A lone tyrosine, the only aromatic residue at this binding site, sits on a helix of a TrmB-family sugar-specific transcriptional regulator from Pseudomonadota. The binder designed against it was a 124-residue nanobody (VHH).

Target sequence: MSKFYRNIYDALSMLYGLEQDLNLKHFTPNELKVFHTIITQSHEHDRSVNITDIVENSGMSRSTVYKTLKKLSGEGIIDLEQSPTDKRESLVILNSLS

Starting nanobody: QVQLVESGGGLVQPGGSLRLSCAASGFDFSKHSMNWVRQPPGKGLEWVSGISSDGDNTVYADSVEGRFTIIRDNDKKMVYLQMTSLKTEDTAVYYCAKDILRDPYGELVLVFHEGQGTQVTVSS

Computed backbone of the complex, before any changes:
């Protein structure tokens, strides 16, 4: 049990440190949920993420998702792209780190 | 800081041509798609055209397809909009934009970064 709680502590400490390095201190809890959803979906699918899936899997409103995407774009963490074959919706791309 | 500066607008007659330019700075231009959006008098912003980061893929709104051409120069960090066969309904302030959001129906929802715009007036 104590080792289990230490592992949680270590994971949380690492996450908070990474979020601070990405300049996310001003994000609300709901906005962080959106960001975490983008991270997990991008990793699990190894591809770009459409905005409809972000809304569904985060459980946040489209308004919250759009505001969060604007903040993430302003920090240089994501880009939005238009597919030449499907003009209907933007795709979210995590930027490569240098 | 992202900076986009548009130029090349002016007054033209219907059927005329113009070439708009956009100088970009403050970000890694060659890794981002770029767009032109416009605001007709008394109306909201509408999406005009987009171009992929490498320039290989271009997309156009139905209202301008066949008349407008989007071009980019990654070495000079420039985006251009070559407009031909201009119509009075093309009258608008034209903005170069980085990162736009379109809804599932293709309507422009947000523009995250845009310049100050350049006025295009098409009138006889």
């Amino acid at each position: 049990m104590s080792k289990f709680y230490r592992n949680i502590y270590d994971a949380l400490s690492m996450l908070y440190g990474l979020e601070q390095d990405l300049n996310l201190k001003h994000f609300t809890p709901n906005e962080l949920k959106v960001f975490h959803t983008i991270i997990t979906q991008s990793h699990e699918h190894d591809r770009s993420v459409n905005i409809t899936d972000i809304v569904e899997n985060s459980g946040m409103s489209r308004s919250t998702v759009y505001k969060t995407l604007k903040k993430l774009s302003g920090e240089g963490i994501i880009d939005l792209e238009q597919s030449p074959t499907d003009k209907r919706e933007s795709l979210v791309i995590l930027n490569s780190l240098s | 800081q992202v900076q986009l500066v548009e130029s090349g607008g002016g007054l033209v007659q219907p059927g005329g041509s113009l070439r708009l330019s956009c100088a970009a700075s403050g970000f890694d231009f060659s890794k981002h798609s770029m767009n032109w959006v416009r605001q007709p008098p008394g109306k909201g912003l509408e999406w005009v055209s987009g171009i992929s980061s490498d320039g290989d893929n271009t997309v156009y709104a139905d209202s301008v397809e066949g008349r407008f051409t989007i071009i980019r120069d990654n070495d000079k960090k420039m985006v251009y909009l070559q407009m031909t066969s201009l119509k009075t309904e093309d009258t608008a302030v034209y903005y170069c934009a980085k990162d736009i959001l379109r809804d599932p129906y293709g309507e422009l929802v947000l523009v995250f970064h845009e310049g100050q715009g350049t006025q295009v007036t098409v009138s006889s």

That tyrosine is target Y66, and its helix is followed by a short strand, I78 to E81, and a polar loop. Numbering runs sequentially along each chain, with no antibody scheme. Every structure and binding change here was computed from predicted interfaces, and none was measured. Each round mutated the parent sequence, meaning the best nanobody up to that point.

## Round 1: D99->H

Basically, D99->H pushed predicted binding downward. The mutation replaced a negative charge in the nanobody's CDR3 loop with a mostly neutral ring. Neither version could be placed reliably on the target, so contacts could not explain the drop. D99 stayed.

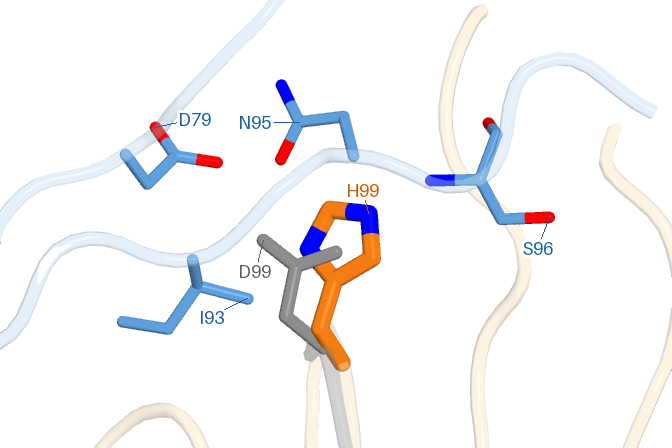
D99->H near target D79, I93, N95 and S96, with the old binder laid onto the new pose (old side chain gray, new one orange, target residues blue). These views use one predicted model apiece and draw its polar contacts as dashes; a bond that most other predictions lack is treated as absent in the text.

## Round 2: K98->H

The K98->H variant was built from the parent sequence and was predicted to be by far the stronger binder. The nanobody now had a credible placement, although H98 only grazed target S73. So little contact suggests an indirect effect, perhaps on how the base of CDR3 sat. H98 was carried forward.

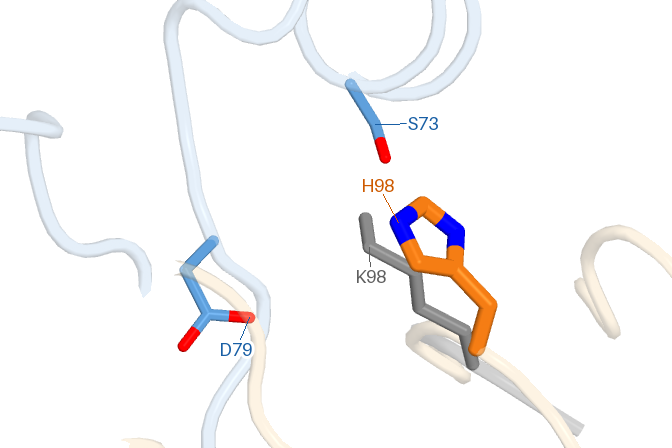
K98->H, with target S73 and D79.

## Round 3: I100->A and P104->S

My reading of the prediction is that I100->A with P104->S weakened binding severely. In the parent, I100 lay against target Q82 and hydrogen-bonded to it through the backbone, while P104 rested on target R62 and E89. The double mutant had no dependable placement. Lost bulk or lost rigidity could have been responsible, and both mutations were dropped.

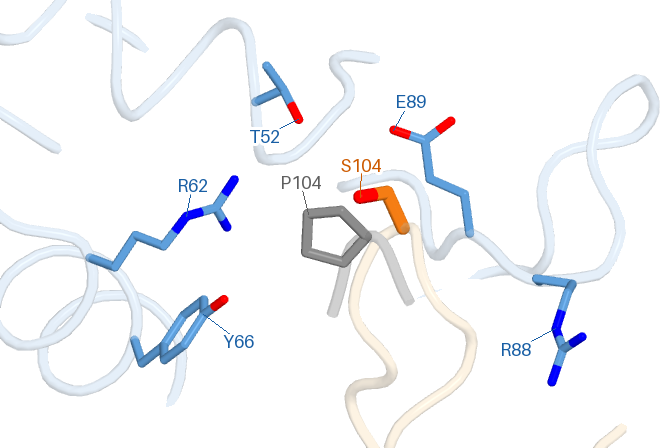
P104->S, with target T52, R62, Y66, R88 and E89.

## Round 4: R102->H

With R102->H, predicted affinity worsened greatly. The arginine had hydrogen-bonded to target Q82 and the K87 backbone, leaned on R88, and paired its own backbone with S90. With histidine, the nanobody no longer docked convincingly, possibly because a short ring could not span that loop. R102 stayed.

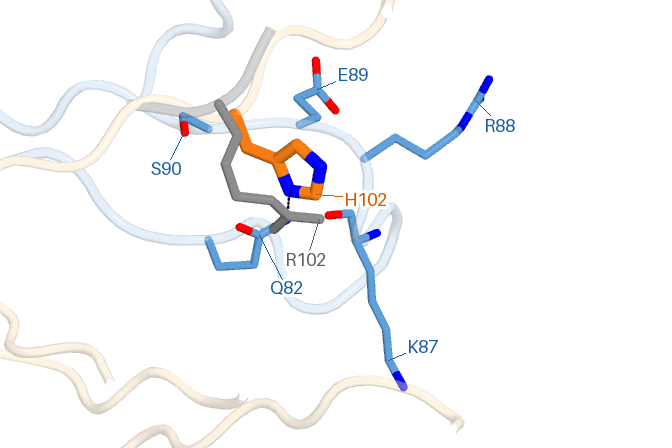
R102->H, with target Q82 and K87 to S90.

## Round 5: F112->D

Basically, F112->D moved predicted binding nowhere. F112 had no lasting contact with the target, whereas the aspartate formed a salt bridge with target K70. Exposed charge pairs often barely repay the cost of shedding water, which may have applied here. The parent sequence was unchanged.

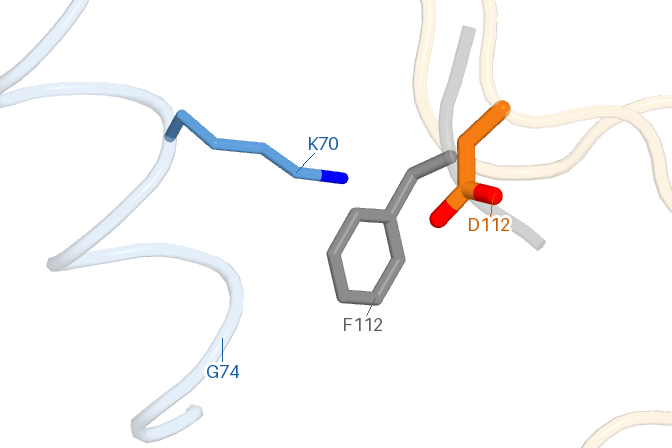
F112->D, with target K70 and G74.

## Round 6: R102->Y

Built from the same parent, the R102->Y variant was modelled as a much weaker binder. The arginine's network with target Q82 and K87 to S90 gave way to an uncertain placement. Tyrosine reaches farther than histidine, so this loop probably called for flexibility or charge as well as length. The mutation was discarded.

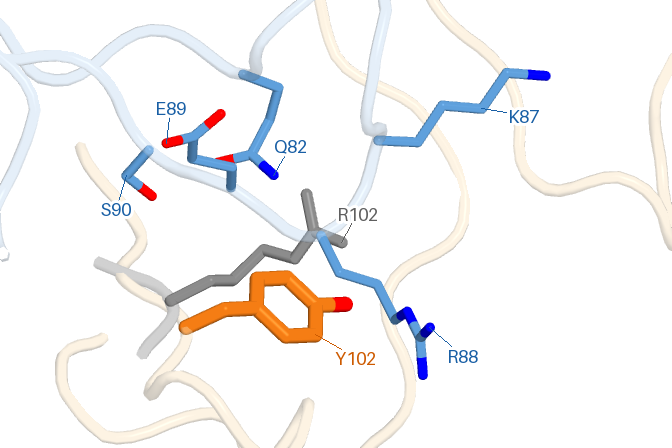
R102->Y, with target Q82 and K87 to S90.

## Round 7: L101->I and L110->E

Going by the prediction, L101->I with L110->E strengthened binding. I101 touched the same hydrophobic patch as the leucine had: target Y66, L69 and L80. L110 had rested against target K70, but E110 made no persistent contact despite its complementary charge. The contacts did not explain the gain, and neither mutation was tested alone. Both entered the parent sequence.

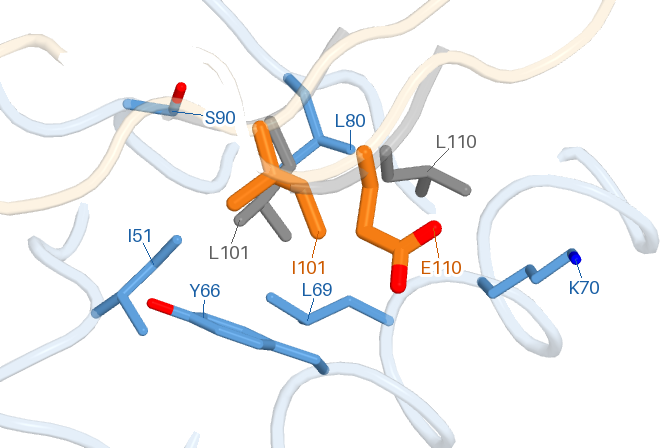
L101->I and L110->E, with target I51, Y66, L69, K70, L80 and S90.

## Round 8: I101->V

After I101->V, computed affinity fell sharply. Valine, one carbon smaller, kept target Y66 but lost L69 and L80, which suggests an underfilled patch. Elsewhere, nanobody R102 gained contact with target K87, and nanobody S52 left target E81. I101 was retained.

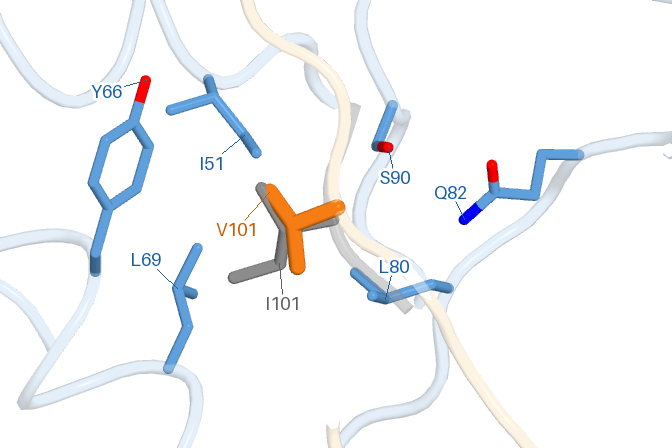
I101->V, with target residues including Y66, L69 and L80.

## Round 9: V59->L

Basically, V59->L sent expected binding downward. V59, beside CDR2, had lain along target Q82, S83 and P84, while leucine met only P84. The longer side chain probably fitted that stretch less well. Nanobody S33 gained a hydrogen bond to the target L80 backbone, but nanobody S52 lost target E81. V59 stayed.

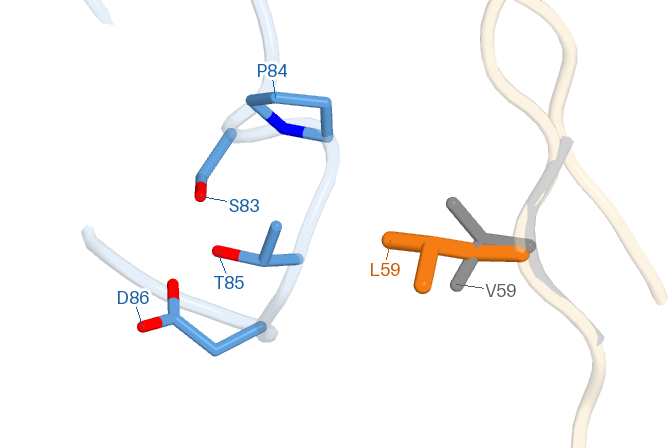
V59->L near target S83, P84, T85 and D86, with the old binder laid onto the new pose.

## Round 10: D99->E and I101->V

The variant carrying D99->E and I101->V was predicted to bind far more weakly than its parent. E99 traded a hydrogen bond to target S73 for one to the L80 backbone and remained near the like-charged D79. V101 again reached only target Y66.

The nanobody shifted: its H32 engaged target D79, while its S33 and K31 lost hydrogen bonds to target D79 and S96, respectively. Valine alone had already been very costly, so the glutamate's share was unclear. Neither was kept.

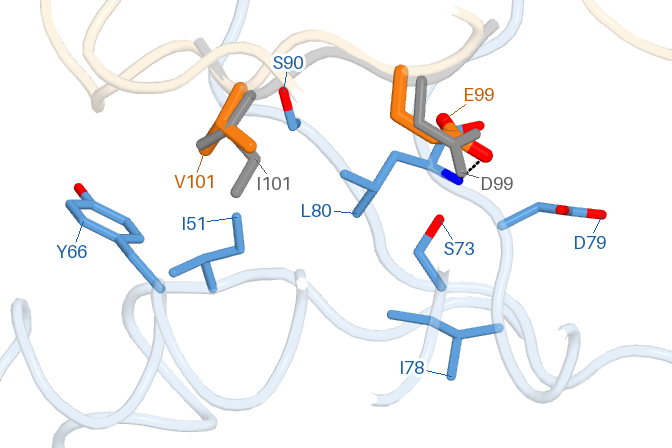
D99->E and I101->V, with target residues including Y66, S73, D79 and L80.

## Round 11: R102->K

My take from the model is that R102->K weakened binding. Lysine hydrogen-bonded to target Q82 and the K87 backbone and still lay against R88, but the backbone bonds to target S90 disappeared. A new salt bridge from nanobody D62 to target K87 did not make up the difference. Positive charge alone seemed insufficient, and R102 remained.

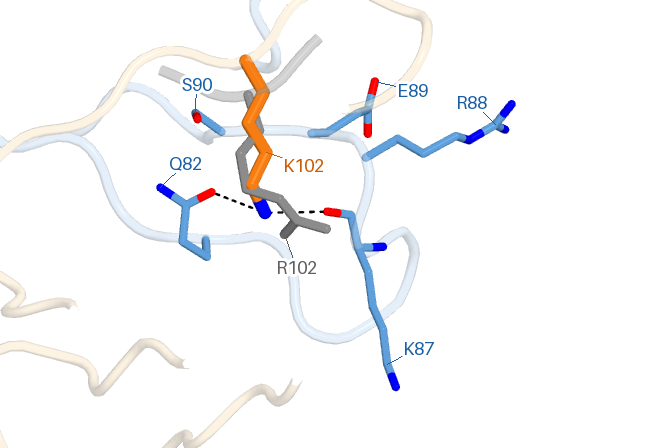
R102->K, with target Q82 and K87 to S90.

## Round 12: I100->Y and Y105->E

With I100->Y and Y105->E, modelled affinity dropped steeply. Y100 added a hydrogen bond to target Q82, and E105 lost a faint contact with target R88. The nanobody also moved, breaking the hydrogen bonds from its S33 to target D79 and from its K31 to target S96. The larger ring at 100 may have forced that move, though this round could not separate the mutations. Both were dropped.

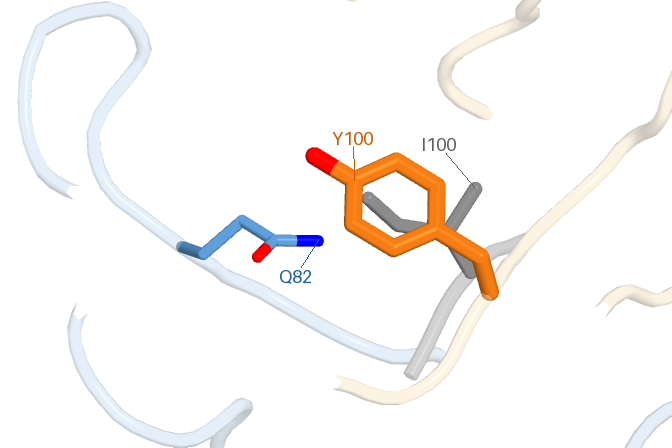
I100->Y, with target Q82.

## Round 13: P104->G

Basically, P104->G pulled predicted binding down. Proline had sat against target R62 and E89, whereas glycine only brushed R88 and E89. New bonds formed elsewhere, including one between the backbones of nanobody G106 and target R88, but lost packing and a floppier CDR3 plausibly outweighed them. P104 stayed.

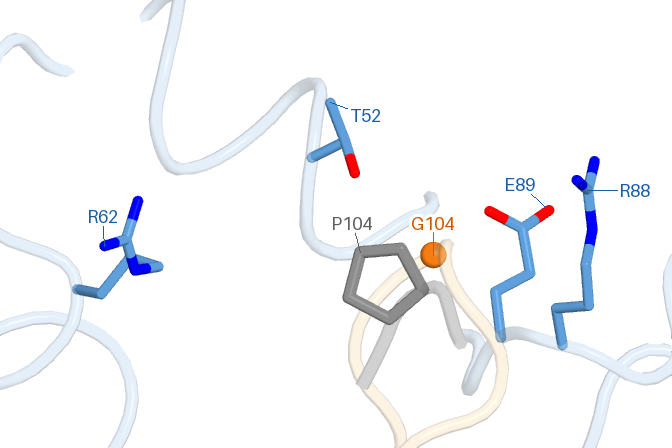
P104->G, with target T52, R62, R88 and E89.

## Round 14: F112->D

The F112->D variant was rebuilt from the current parent and was predicted to be the stronger binder. In this background F112 had touched target K70 and L80, while D112 merely skimmed K70. The backbone of nanobody D99 gained a hydrogen bond to target K70. Nanobody I100 exchanged its packing against target Q82 for backbone bonds to Q82 and S90.

Removing the ring may have let CDR3 settle. The same mutation had been neutral before I101 and E110 arrived, so its value depended on context. D112 was carried forward.

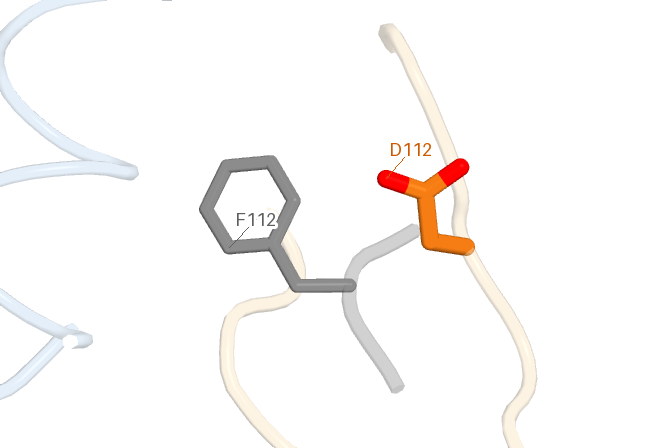
F112->D, with the old binder laid onto the new pose and no target residue close enough to draw.

## Round 15: H32->R and D103->K

As I read the prediction, H32->R with D103->K weakened binding. In CDR1, R32 turned glancing contacts into hydrogen bonds with target S73 and a salt bridge with D79. K103 lay against target Y66, which the aspartate had hardly reached. Nanobody R102 did lose its bond to the target R88 backbone, but the mostly richer contacts explained the decline poorly. Neither mutation was kept.

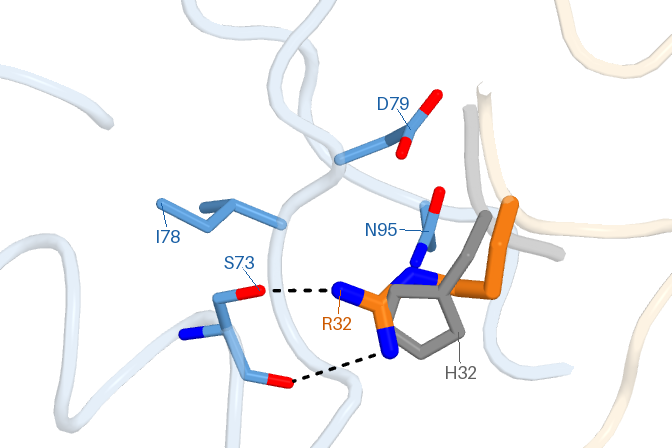
H32->R, with target S73, I78, D79 and N95.

## Round 16: R102->S

Following R102->S, computed affinity was far worse. Serine preserved hydrogen bonds to target Q82, R88 and S90, but lost the bond to the K87 backbone and the packing against Q82 and R88. Nanobody S52 and V59 also lost contacts. The arginine's long side chain apparently mattered beyond its hydrogen bonds, and it stayed.

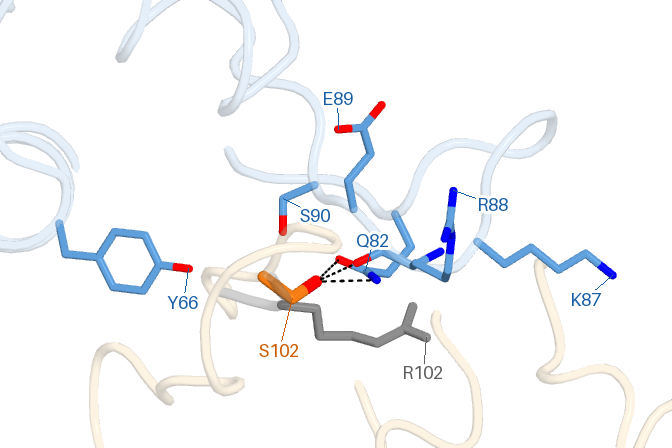
R102->S, with target Y66, Q82 and K87 to S90.

## Round 17: D112->N

Basically, D112->N left predicted binding about where it was. The aspartate's marginal contact with target K70 faded with the neutral amide. This suggests that the earlier gain owed more to removing phenylalanine than to adding charge. The parent sequence kept D112.

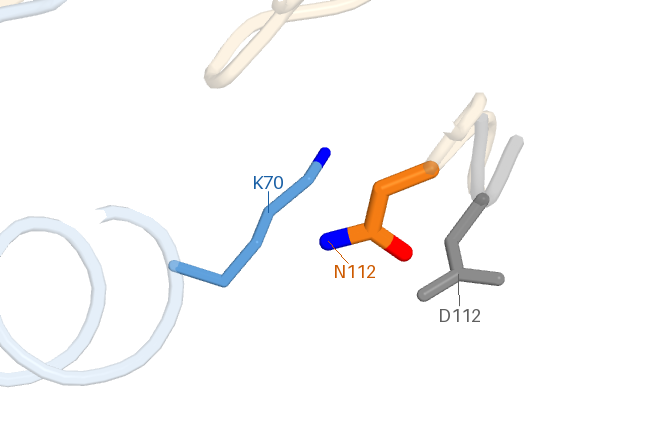
D112->N, with target K70.

## Round 18: Y105->E

The Y105->E variant was modelled as neither stronger nor weaker than its parent. Both side chains only grazed target R88, and the glutamate formed no salt bridge. That pointed to I100->Y as the likelier problem in round 12, although the parent had since changed. Y105 stayed.

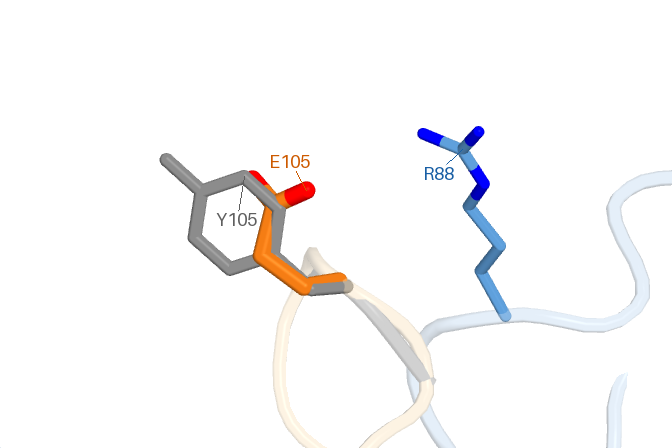
Y105->E, with target R88.

## Round 19: I101->V

My reading of the model is that I101->V weakened binding in this parent too, though less drastically. Valine held on to target Y66, K70 and L80 but lost L69, and nanobody V59 slipped off target S83. Keeping target L80 may have softened the penalty. I101 remained.

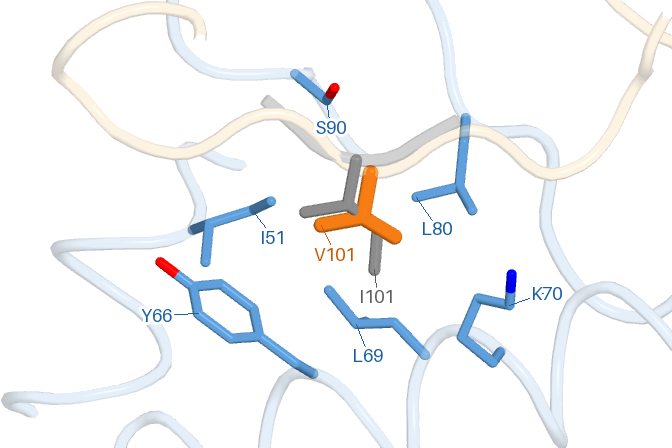
I101->V, with target I51, Y66, L69, K70, L80 and S90.

## What the predictions favor

The best design came from round 14 and carried K98->H, L101->I, L110->E and F112->D. Its predicted binding was far better than that of the start, with moderate confidence in the modelled interface.

Final nanobody: QVQLVESGGGLVQPGGSLRLSCAASGFDFSKHSMNWVRQPPGKGLEWVSGISSDGDNTVYADSVEGRFTIIRDNDKKMVYLQMTSLKTEDTAVYYCAHDIIRDPYGELVEVDHEGQGTQVTVSS

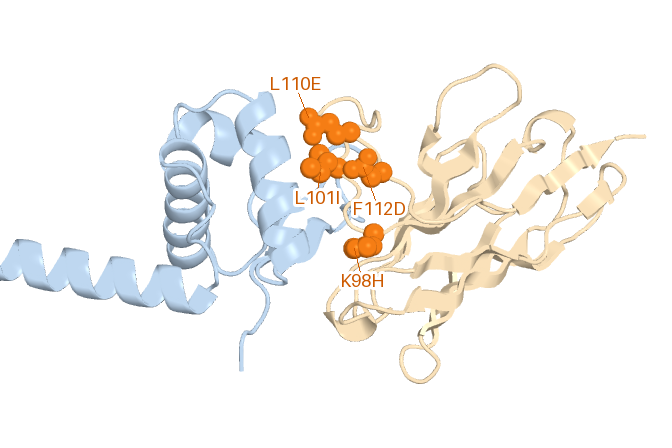
The whole final complex, with the target pale blue, the nanobody pale orange and the side chains that differ from the start as orange spheres.

The predictions favor a CDR3 that links the target's helix, strand and loop. At nanobody position 101, they call for an aliphatic side chain such as isoleucine, large enough to reach target Y66, L69 and L80 together. At 102 they favor arginine, lying against target Q82 and R88 with its backbone paired to S90. Proline suits 104, against target R62 and E89. Aspartate at 99 and isoleucine at 100 are worth keeping for their bonds to target S73 and Q82, although 100 was never mutated alone.

Outside CDR3, the modelled interface rests on a compact valine at 59 along the target loop, supported by hydrogen bonds from nanobody S33 to target D79 and a salt bridge from nanobody E65 to target K87. Histidine at 98 appears to help indirectly, as does a small polar residue at 112 once I101 and E110 are present. Position 105 tolerates glutamate.

The predictions argue against shrinking 101, replacing R102 even with lysine, loosening 104, lengthening 59, or putting a ring at 99 and probably at 100. They also give little reason to chase salt bridges, since several variants gained one with no improvement in predicted binding.